The target is a pentapeptide repeat-containing protein from Haloarcula, or possibly one domain of it. The site lies toward its C-terminal end, where several loops meet a helix.

Target sequence: MHITDDDVTPDDIRPDADLSGASLEDANLQNTDLSGANLSNATLRNADLSNANLQHANLNTATLSYADLSGAILYGADLAGADLRFATLTGADLRKTGLSLTEFKKAGAAVCGQEIRSVEHE

The binder is a nanobody, which starts as: QVQLQESGGGLVQAGGSLRLSCAASGSNFSIDFMGWYRQAPGKQREFVAISDAVGSKVAGSVKGRFTISRDNAKNTVYLQMNSLEPEDTAVYYCNVFEEDKDYWGQGTQVTVSA

Co-folded model of the target and the binder:
């Protein structure tokens, strides 16, 4: 686990963590459990979040540009205002995020349609 | 409306190079996103590279070996694939996103022999 914020340690990466405003740019967070974590306003640019559990996480206004979220569980995550330009979401669980596939693609995210259990079905 | 013409696939030995190209026609020149995905037999389609007018990203698994580039005047995206490995064997698909619509090429086979 690689973390760039001087005030964040590997032990802080856990369910329900308070990581609001954390600087996690370039962080290696693959396969971590961040379910329910508060990542609002966090900087996650270019972070590796592949296969991470972000179920019900608060990512409001987070910077996720260039992040790898492939295979991540984003079920029920709050992505309002998040920057998703060039984020990879291939194979991610995007249900109950409140965003449609078109909205993810318009934001510049790389998604394949296989994991779109569309928000229109909620 | 948008028609995609892919080219450049084929058979190559490990360590070799290929360049894929995909030209988009039949729409406004201002294409939002162009990119490449690939699908090996029995696997899900995976991201390879994406570009907008000014920036780009490649997948971590191909970083340092693959480069995406774009000729905005020709609405053409390229994938330069160097140091090819047998694990790069897949059907490669051009993808274009323009005016809230997603367009996919028919795919081109890339086969890398040991």
């Amino acid at each position: 686990m690689h973390i760039t914020d001087d005030d964040v340690t590997p032990d802080d990466i856990r369910p329900d963590a308070d990581l609001s405003g954390a600087s996690l740019e370039d962080a290696n967070l693959q396969n971590t459990d961040l379910s329910g974590a508060n990542l609002s306003n966090a900087t996650l640019r270019n972070a590796d979040l592949s296969n991470a559990n972000l179920q019900h996480a608060n990512l409001n206004t987070a910077t996720l540009s260039y992040a790898d979220l492939s295979g991540a569980i984003l079920y029920g995550a709050d992505l309002a205002g998040a920057d998703l330009r060039f984020a990879t979401l291939t194979g991610a669980d995007l249900r109950k995020t409140g965003l449609s596939l078109t909205e993810f693609k318009k934001a510049g995210a790389a998604v394949c349609g296989q994991e779109i259990r569309s928000v229109e079905h909620e | 409306q948008v028609q995609l013409q892919e080219s450049g696939g084929g058979l190559v030995q490990a360590g070799g190079s290929l360049r894929l190209s995909c030209a988009a026609s039949g729409s406004n020149f201002s294409i939002d996103f162009m990119g490449w995905y690939r699908q090996a037999p029995g696997k899900q389609r995976e991201f390879v590279a994406i570009s907008d007018a000014v920036g780009s990203k490649v997948a971590g698994s191909v970083k340092g070996r693959f480069t995406i580039s774009r000729d905005n005047a020709k609405n053409t995206v390229y994938l330069q694939m160097n140091s090819l490995e047998p694990e790069d064997t897949a059907v490669y698909y051009c993808n274009v996103f323009e005016e809230d619509k997603d367009y996919w090429g028919q795919g081109t086979q890339v086969t890398v022999s040991a």

Both chains are numbered sequentially, without an antibody numbering scheme. The target's loops present Y66, R85, F86, T88, T90 and the stretch from G108 to Q114, while its helix presents T102, K105 and K106. Every structure and effect here comes from a structure prediction model, and no binding has been measured.

Each round mutates the baseline, the best design up to that point. All mutations are in the binder.

## Round 1: S51R and F97L

What happens when S51 in CDR2, which grazes target F86, becomes arginine, and F97 in CDR3, which lies against target K105 and K106, becomes leucine?

The pair is strongly disfavored by the calculation, and the starting design stays. The model cannot place the variant reliably. Leucine may cover the lysines' hydrocarbon stems less well than a flat ring, or arginine may crowd CDR2.

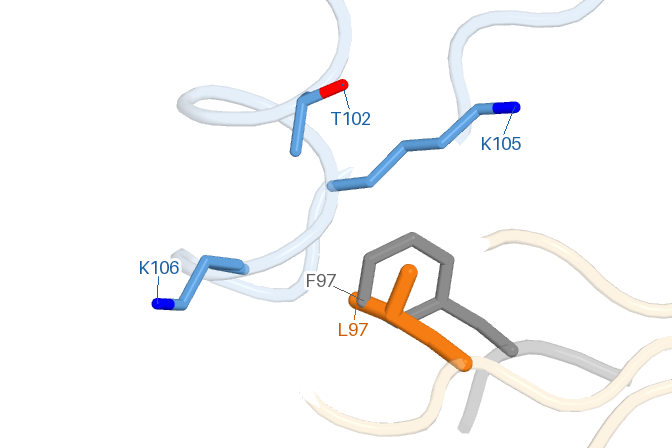
F97L near target T102, K105 and K106, with the old side chain gray, the new one orange and target residues blue. In every panel, a dashed line is a polar contact in that particular model; the discussion ignores those that don't recur across predictions.

## Round 2: D100Q and D102E

In CDR3, D100 touches target T102 and forms a salt bridge with K106, while D102 pairs with target K105. How do glutamine and glutamate fare in their places?

Predicted affinity decreases sharply, so neither is kept. No dependable complex emerges. Glutamine removes a negative charge and glutamate moves one farther out, and either could upset the pairing with the lysines.

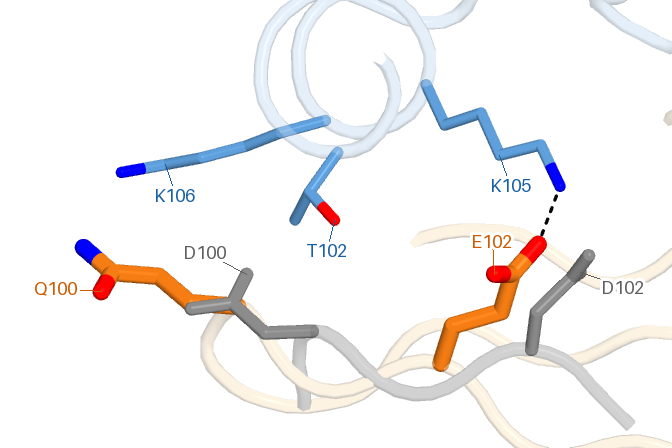
D100Q and D102E beside target T102, K105 and K106.

## Round 3: I50M and S56R

I50 rests on target F86, and S56, also in CDR2, brushes target Y66 and F86. What do methionine and arginine do here?

The variant is predicted to bind more tightly and becomes the baseline. M50 touches target A110 as well as F86, while R56 stays peripheral. In the framework, Y37 gains target T90, W104 gains target C112, and R45 makes a backbone hydrogen bond to target Q114. Methionine's flexible, unbranched chain plausibly fits between the loops better, though this round cannot separate the mutations.

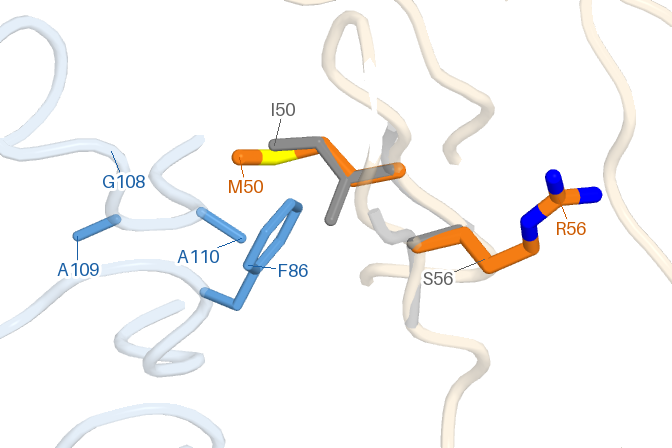
I50M and S56R with target F86, G108, A109 and A110.

## Round 4: M50I and G55D

What if M50, spanning target F86 and A110, returns to isoleucine while G55, at the fringe of target R85 and F86, becomes aspartate?

By the model, this design is far less likely to bind, and it is dropped. Its placement is uncertain. The starting design accommodates isoleucine, so suspicion also falls on losing glycine, which allows backbone shapes that other residues resist.

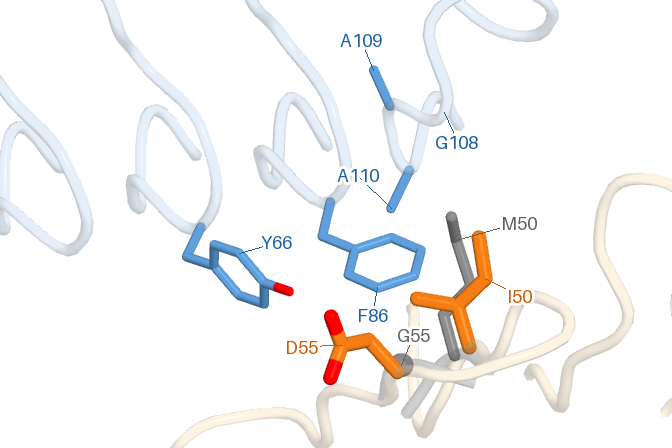
M50I and G55D with target Y66, F86 and G108 to A110.

## Round 5: F33L and R56S

F33 in CDR1 sits against target G108, and R56 skims target Y66 and F86. What follows from leucine at 33 and serine at 56?

Together they are predicted to weaken binding greatly, leaving the baseline unchanged. L33 still meets G108, S56 stays marginal, and M50 adds target A109. However, Y37 loses target T90 and V111, and R45 loses its bond to target Q114. This suggests a shift in how the framework sits.

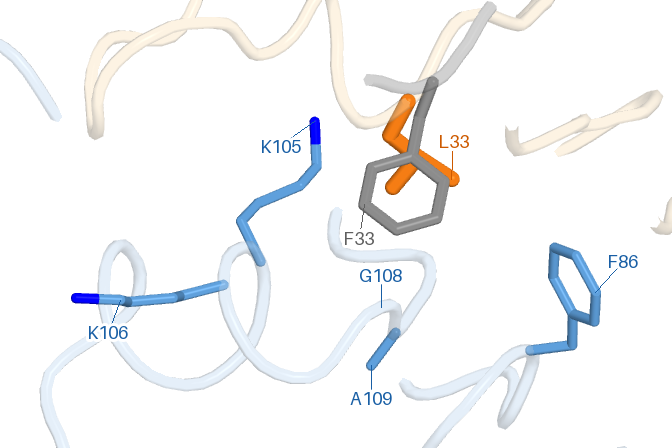
F33L with target F86, K105, K106, G108 and A109.

## Round 6: R56K and F97L

How does the binder respond to lysine for R56, on the margin of target Y66 and F86, and leucine for F97, against target K105 and K106?

The calculation heavily disfavors this variant, which is set aside without a trustworthy pose. Since R56K keeps the charge at a peripheral position and F97L also features in round 1, the lost ring is the likelier cause.

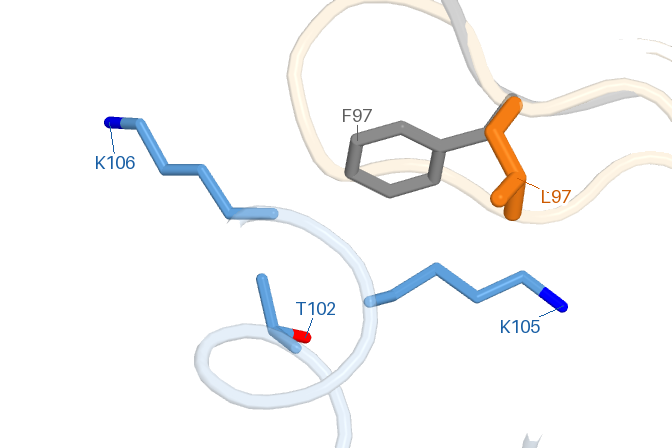
F97L, laid onto the earlier design's pose, with target T102, K105 and K106.

## Round 7: F33H and G55S

F33 covers target G108, and G55 lies just within reach of target R85 and F86. What comes of histidine and serine at these positions?

Binding is predicted to be much weaker, and the baseline holds. The model finds no convincing arrangement. A polar ring may be poorly suited to the surface around G108, or serine may restrict the CDR2 turn.

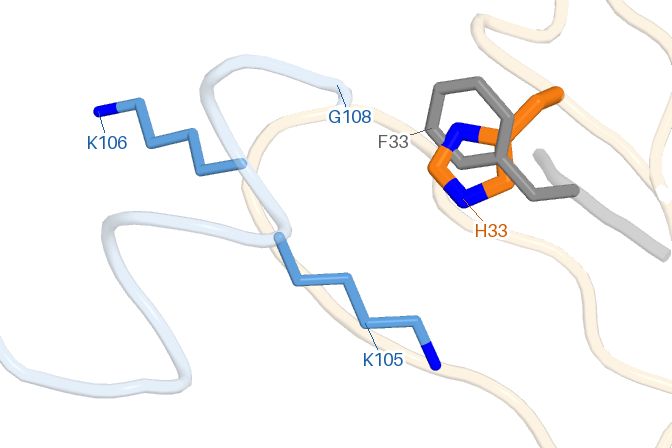
F33H near target K105, K106 and G108.

## Round 8: F29S and R56S

F29 in CDR1 has no lasting contact with the target, and R56 only grazes target Y66 and F86. What if both become serine?

Predicted affinity increases, and both mutations enter the baseline. S29 remains off the interface and S56 remains at its edge, while D100 recovers a contact with target T102. The contacts do not really explain the gain, although an indirect effect on loop shape is possible. The result does suggest that F33L is the costlier mutation in round 5.

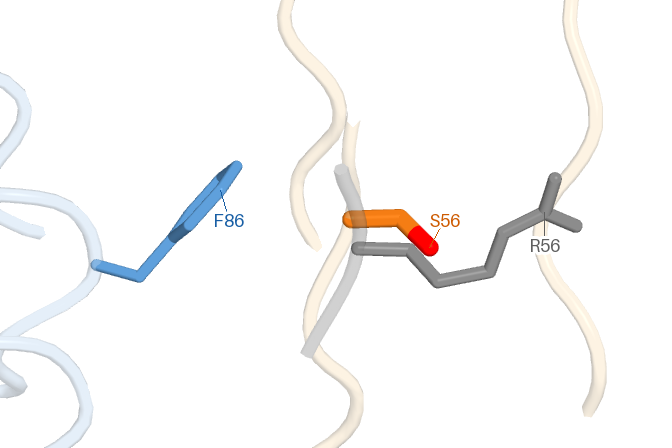
R56S beside target F86.

## Round 9: S56W and F97W

What does tryptophan do in place of both S56, near target Y66 and F86, and F97, on target K105 and K106?

It is predicted to weaken binding substantially, so the variant is discarded. W56 gains nothing. W97 keeps both lysines and reaches target T102, but D100 loses T102 and Y37 loses target T90. The larger ring at 97 may displace its neighbors, so an added contact need not mean a better fit.

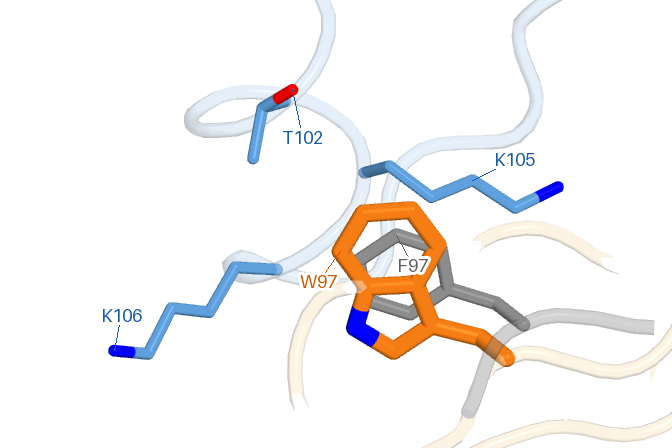
F97W against target T102, K105 and K106.

## Round 10: V54E and K57L

In CDR2, V54 brushes target R85. K57 lies along target Y66 and F86, hydrogen bonding to their backbones and to target T88. How do glutamate at 54 and leucine at 57 compare?

This design is predicted to bind more weakly and is not retained. E54 forms no salt bridge with R85. L57 keeps only its nonpolar contact with F86, and R45 loses its bond to target Q114. Leucine has no amino group to donate hydrogen bonds, which probably explains much of the decline.

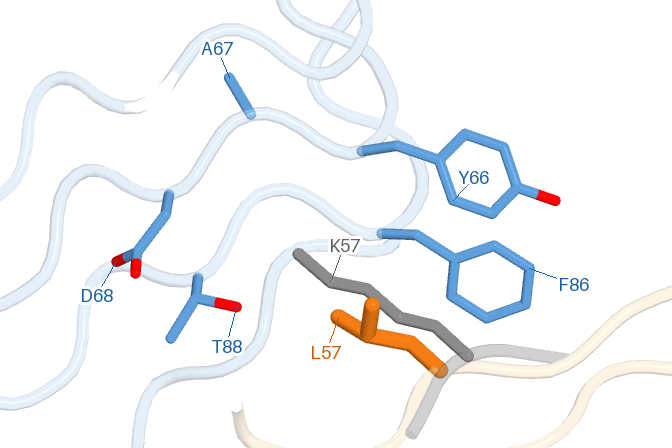
K57L with target Y66, A67, D68, F86 and T88.

## Round 11: F33A and S56Y

What is the effect of trimming F33, on target G108, to alanine while enlarging S56, beside target Y66 and F86, to tyrosine?

Predicted affinity is essentially unchanged, and the baseline stays. A33 makes no persistent contact, and Y56 remains peripheral. The ring at 33 therefore seems dispensable, unless tyrosine compensates. Any harm from leucine or histidine there would reflect their shape or polarity more than the missing phenylalanine.

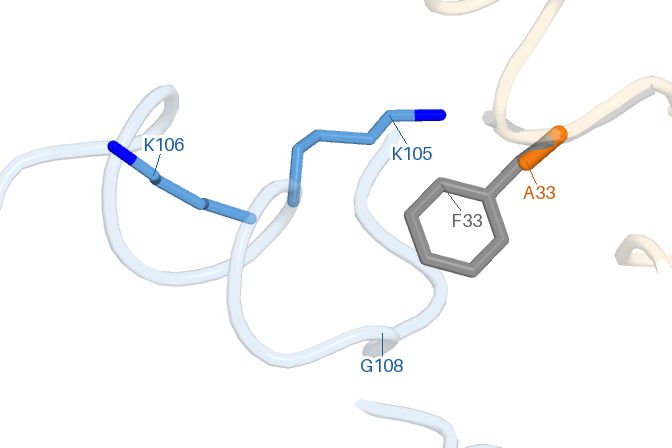
F33A near target K105, K106 and G108.

## Round 12: F33H and K57L

What happens when histidine replaces F33, over target G108, and leucine replaces K57, the hydrogen bond partner of target Y66, F86 and T88?

The model rates binding as far less likely, and neither mutation carries forward. No reliable pose is found. K57L still permits one in round 10, so histidine may add a penalty to the lost hydrogen bonds.

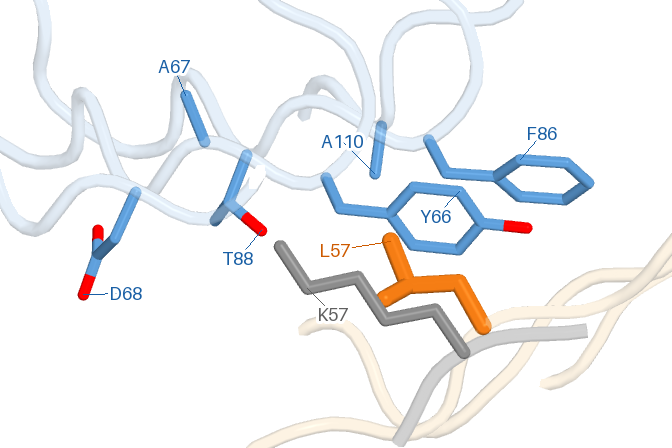
K57L with target Y66, A67, D68, F86, T88 and A110.

## Round 13: M50H and D100Q

In this baseline, M50 contacts target F86 and G108 through A110, while D100 touches target T102 and pairs with K106. How do histidine at 50 and glutamine at 100 fare?

Predicted affinity falls steeply, and the baseline is kept. The variant has no well-defined position on the target. Histidine brings a rigid, polar ring to a nonpolar patch, and glutamine cannot form the salt bridge. Either could be responsible.

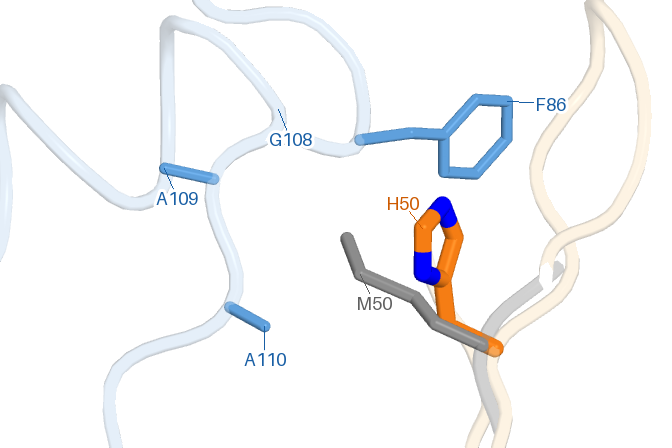
M50H, laid onto the earlier design's pose, with target F86 and G108 to A110.

## Round 14: G55P and D100P

What if proline replaces both G55, bordering target R85 and F86, and D100, which engages target T102 and K106?

The calculation strongly disfavors the pair, so it goes no further. The model cannot settle on a complex. Proline constrains the backbone in both CDR2 and CDR3, and it also removes the charge facing K106, so several causes are plausible.

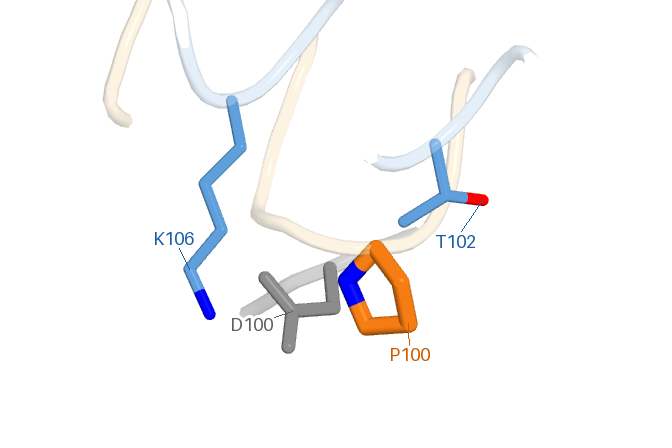
D100P, laid onto the earlier design's pose, with target T102 and K106.

## Round 15: M50I and S56G

M50 bridges target F86 and the G108 to A110 stretch, and S56 lightly touches target Y66 and F86. What results from isoleucine and glycine here?

The design is predicted to bind far more weakly and is passed over. I50 reaches only F86, and G56 stays marginal. F33 gains target F86 and D102 lies closer against target K105, but Y37 loses target T90 and C112, and R45 loses its bond to target Q114. This mirrors round 3 and suggests that methionine helps seat the framework, though glycine may also loosen CDR2.

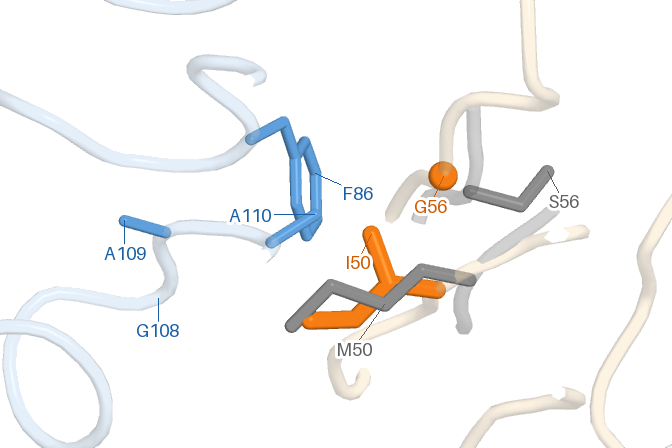
M50I and S56G with target F86 and G108 to A110.

## Round 16: V54E and G55V

V54 skims target R85, and G55 skims target R85 and F86. How does the loop take glutamate at 54 with valine at 55?

Binding is much less likely, by the model, and the baseline stands. The complex cannot be predicted with confidence. V54E is compatible with a pose in round 10, which points toward branched valine straining a turn suited to glycine.

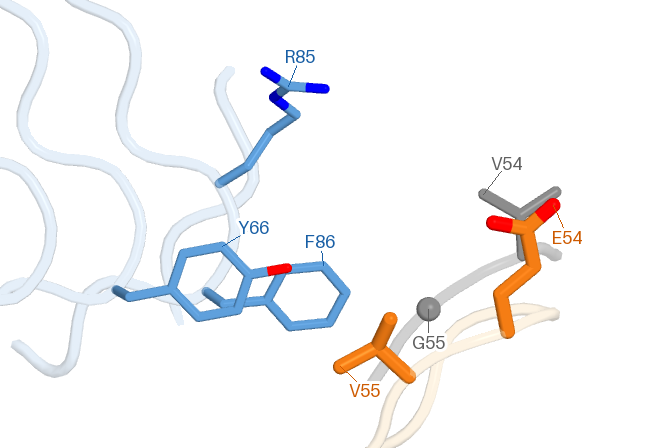
V54E and G55V near target Y66, R85 and F86.

## What the target wants

The best design overall comes from round 8. It differs from the start by F29S and I50M, has a confidently modelled interface, and is predicted to bind much more tightly.

Final sequence: QVQLQESGGGLVQAGGSLRLSCAASGSNSSIDFMGWYRQAPGKQREFVAMSDAVGSKVAGSVKGRFTISRDNAKNTVYLQMNSLEPEDTAVYYCNVFEEDKDYWGQGTQVTVSA

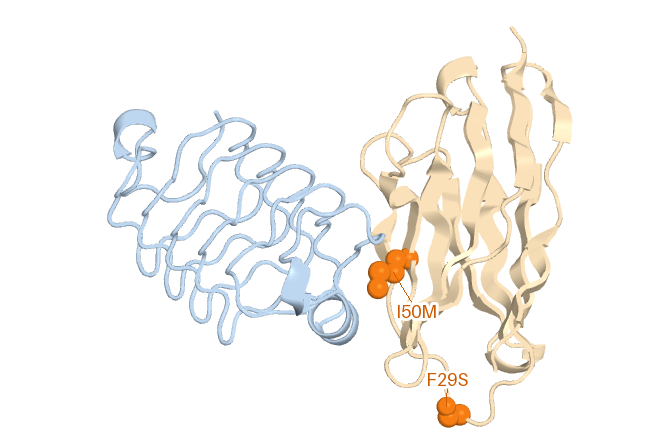
The final complex, with the target pale blue, the binder pale orange and side chains that differ from the start as orange spheres.

The predictions favor a flexible, nonpolar methionine at binder position 50, between target F86 and G108 to A110. Beside it, K57 supplies hydrogen bonds to target Y66, F86 and T88, and D52 pairs with target R85. At the target's helix, they favor phenylalanine at 97 against K105 and K106, with aspartates at 100 and 102 for salt bridges. Binder N95 adds a hydrogen bond to K105.

The framework matters in the model too. Y37, R45, F47 and W104 together cover target T88, T90, A110 to C112 and Q114, and several weaker variants lose part of this patch.

The predictions favor keeping glycine at 55 and show no clear benefit from bulk at 29 or 56. They argue against leucine or histidine at 33, isoleucine or histidine at 50, leucine at 57, resizing the side chain at 97, and removing the charge at 100. Because the mutations come in pairs, each of these preferences remains an inference.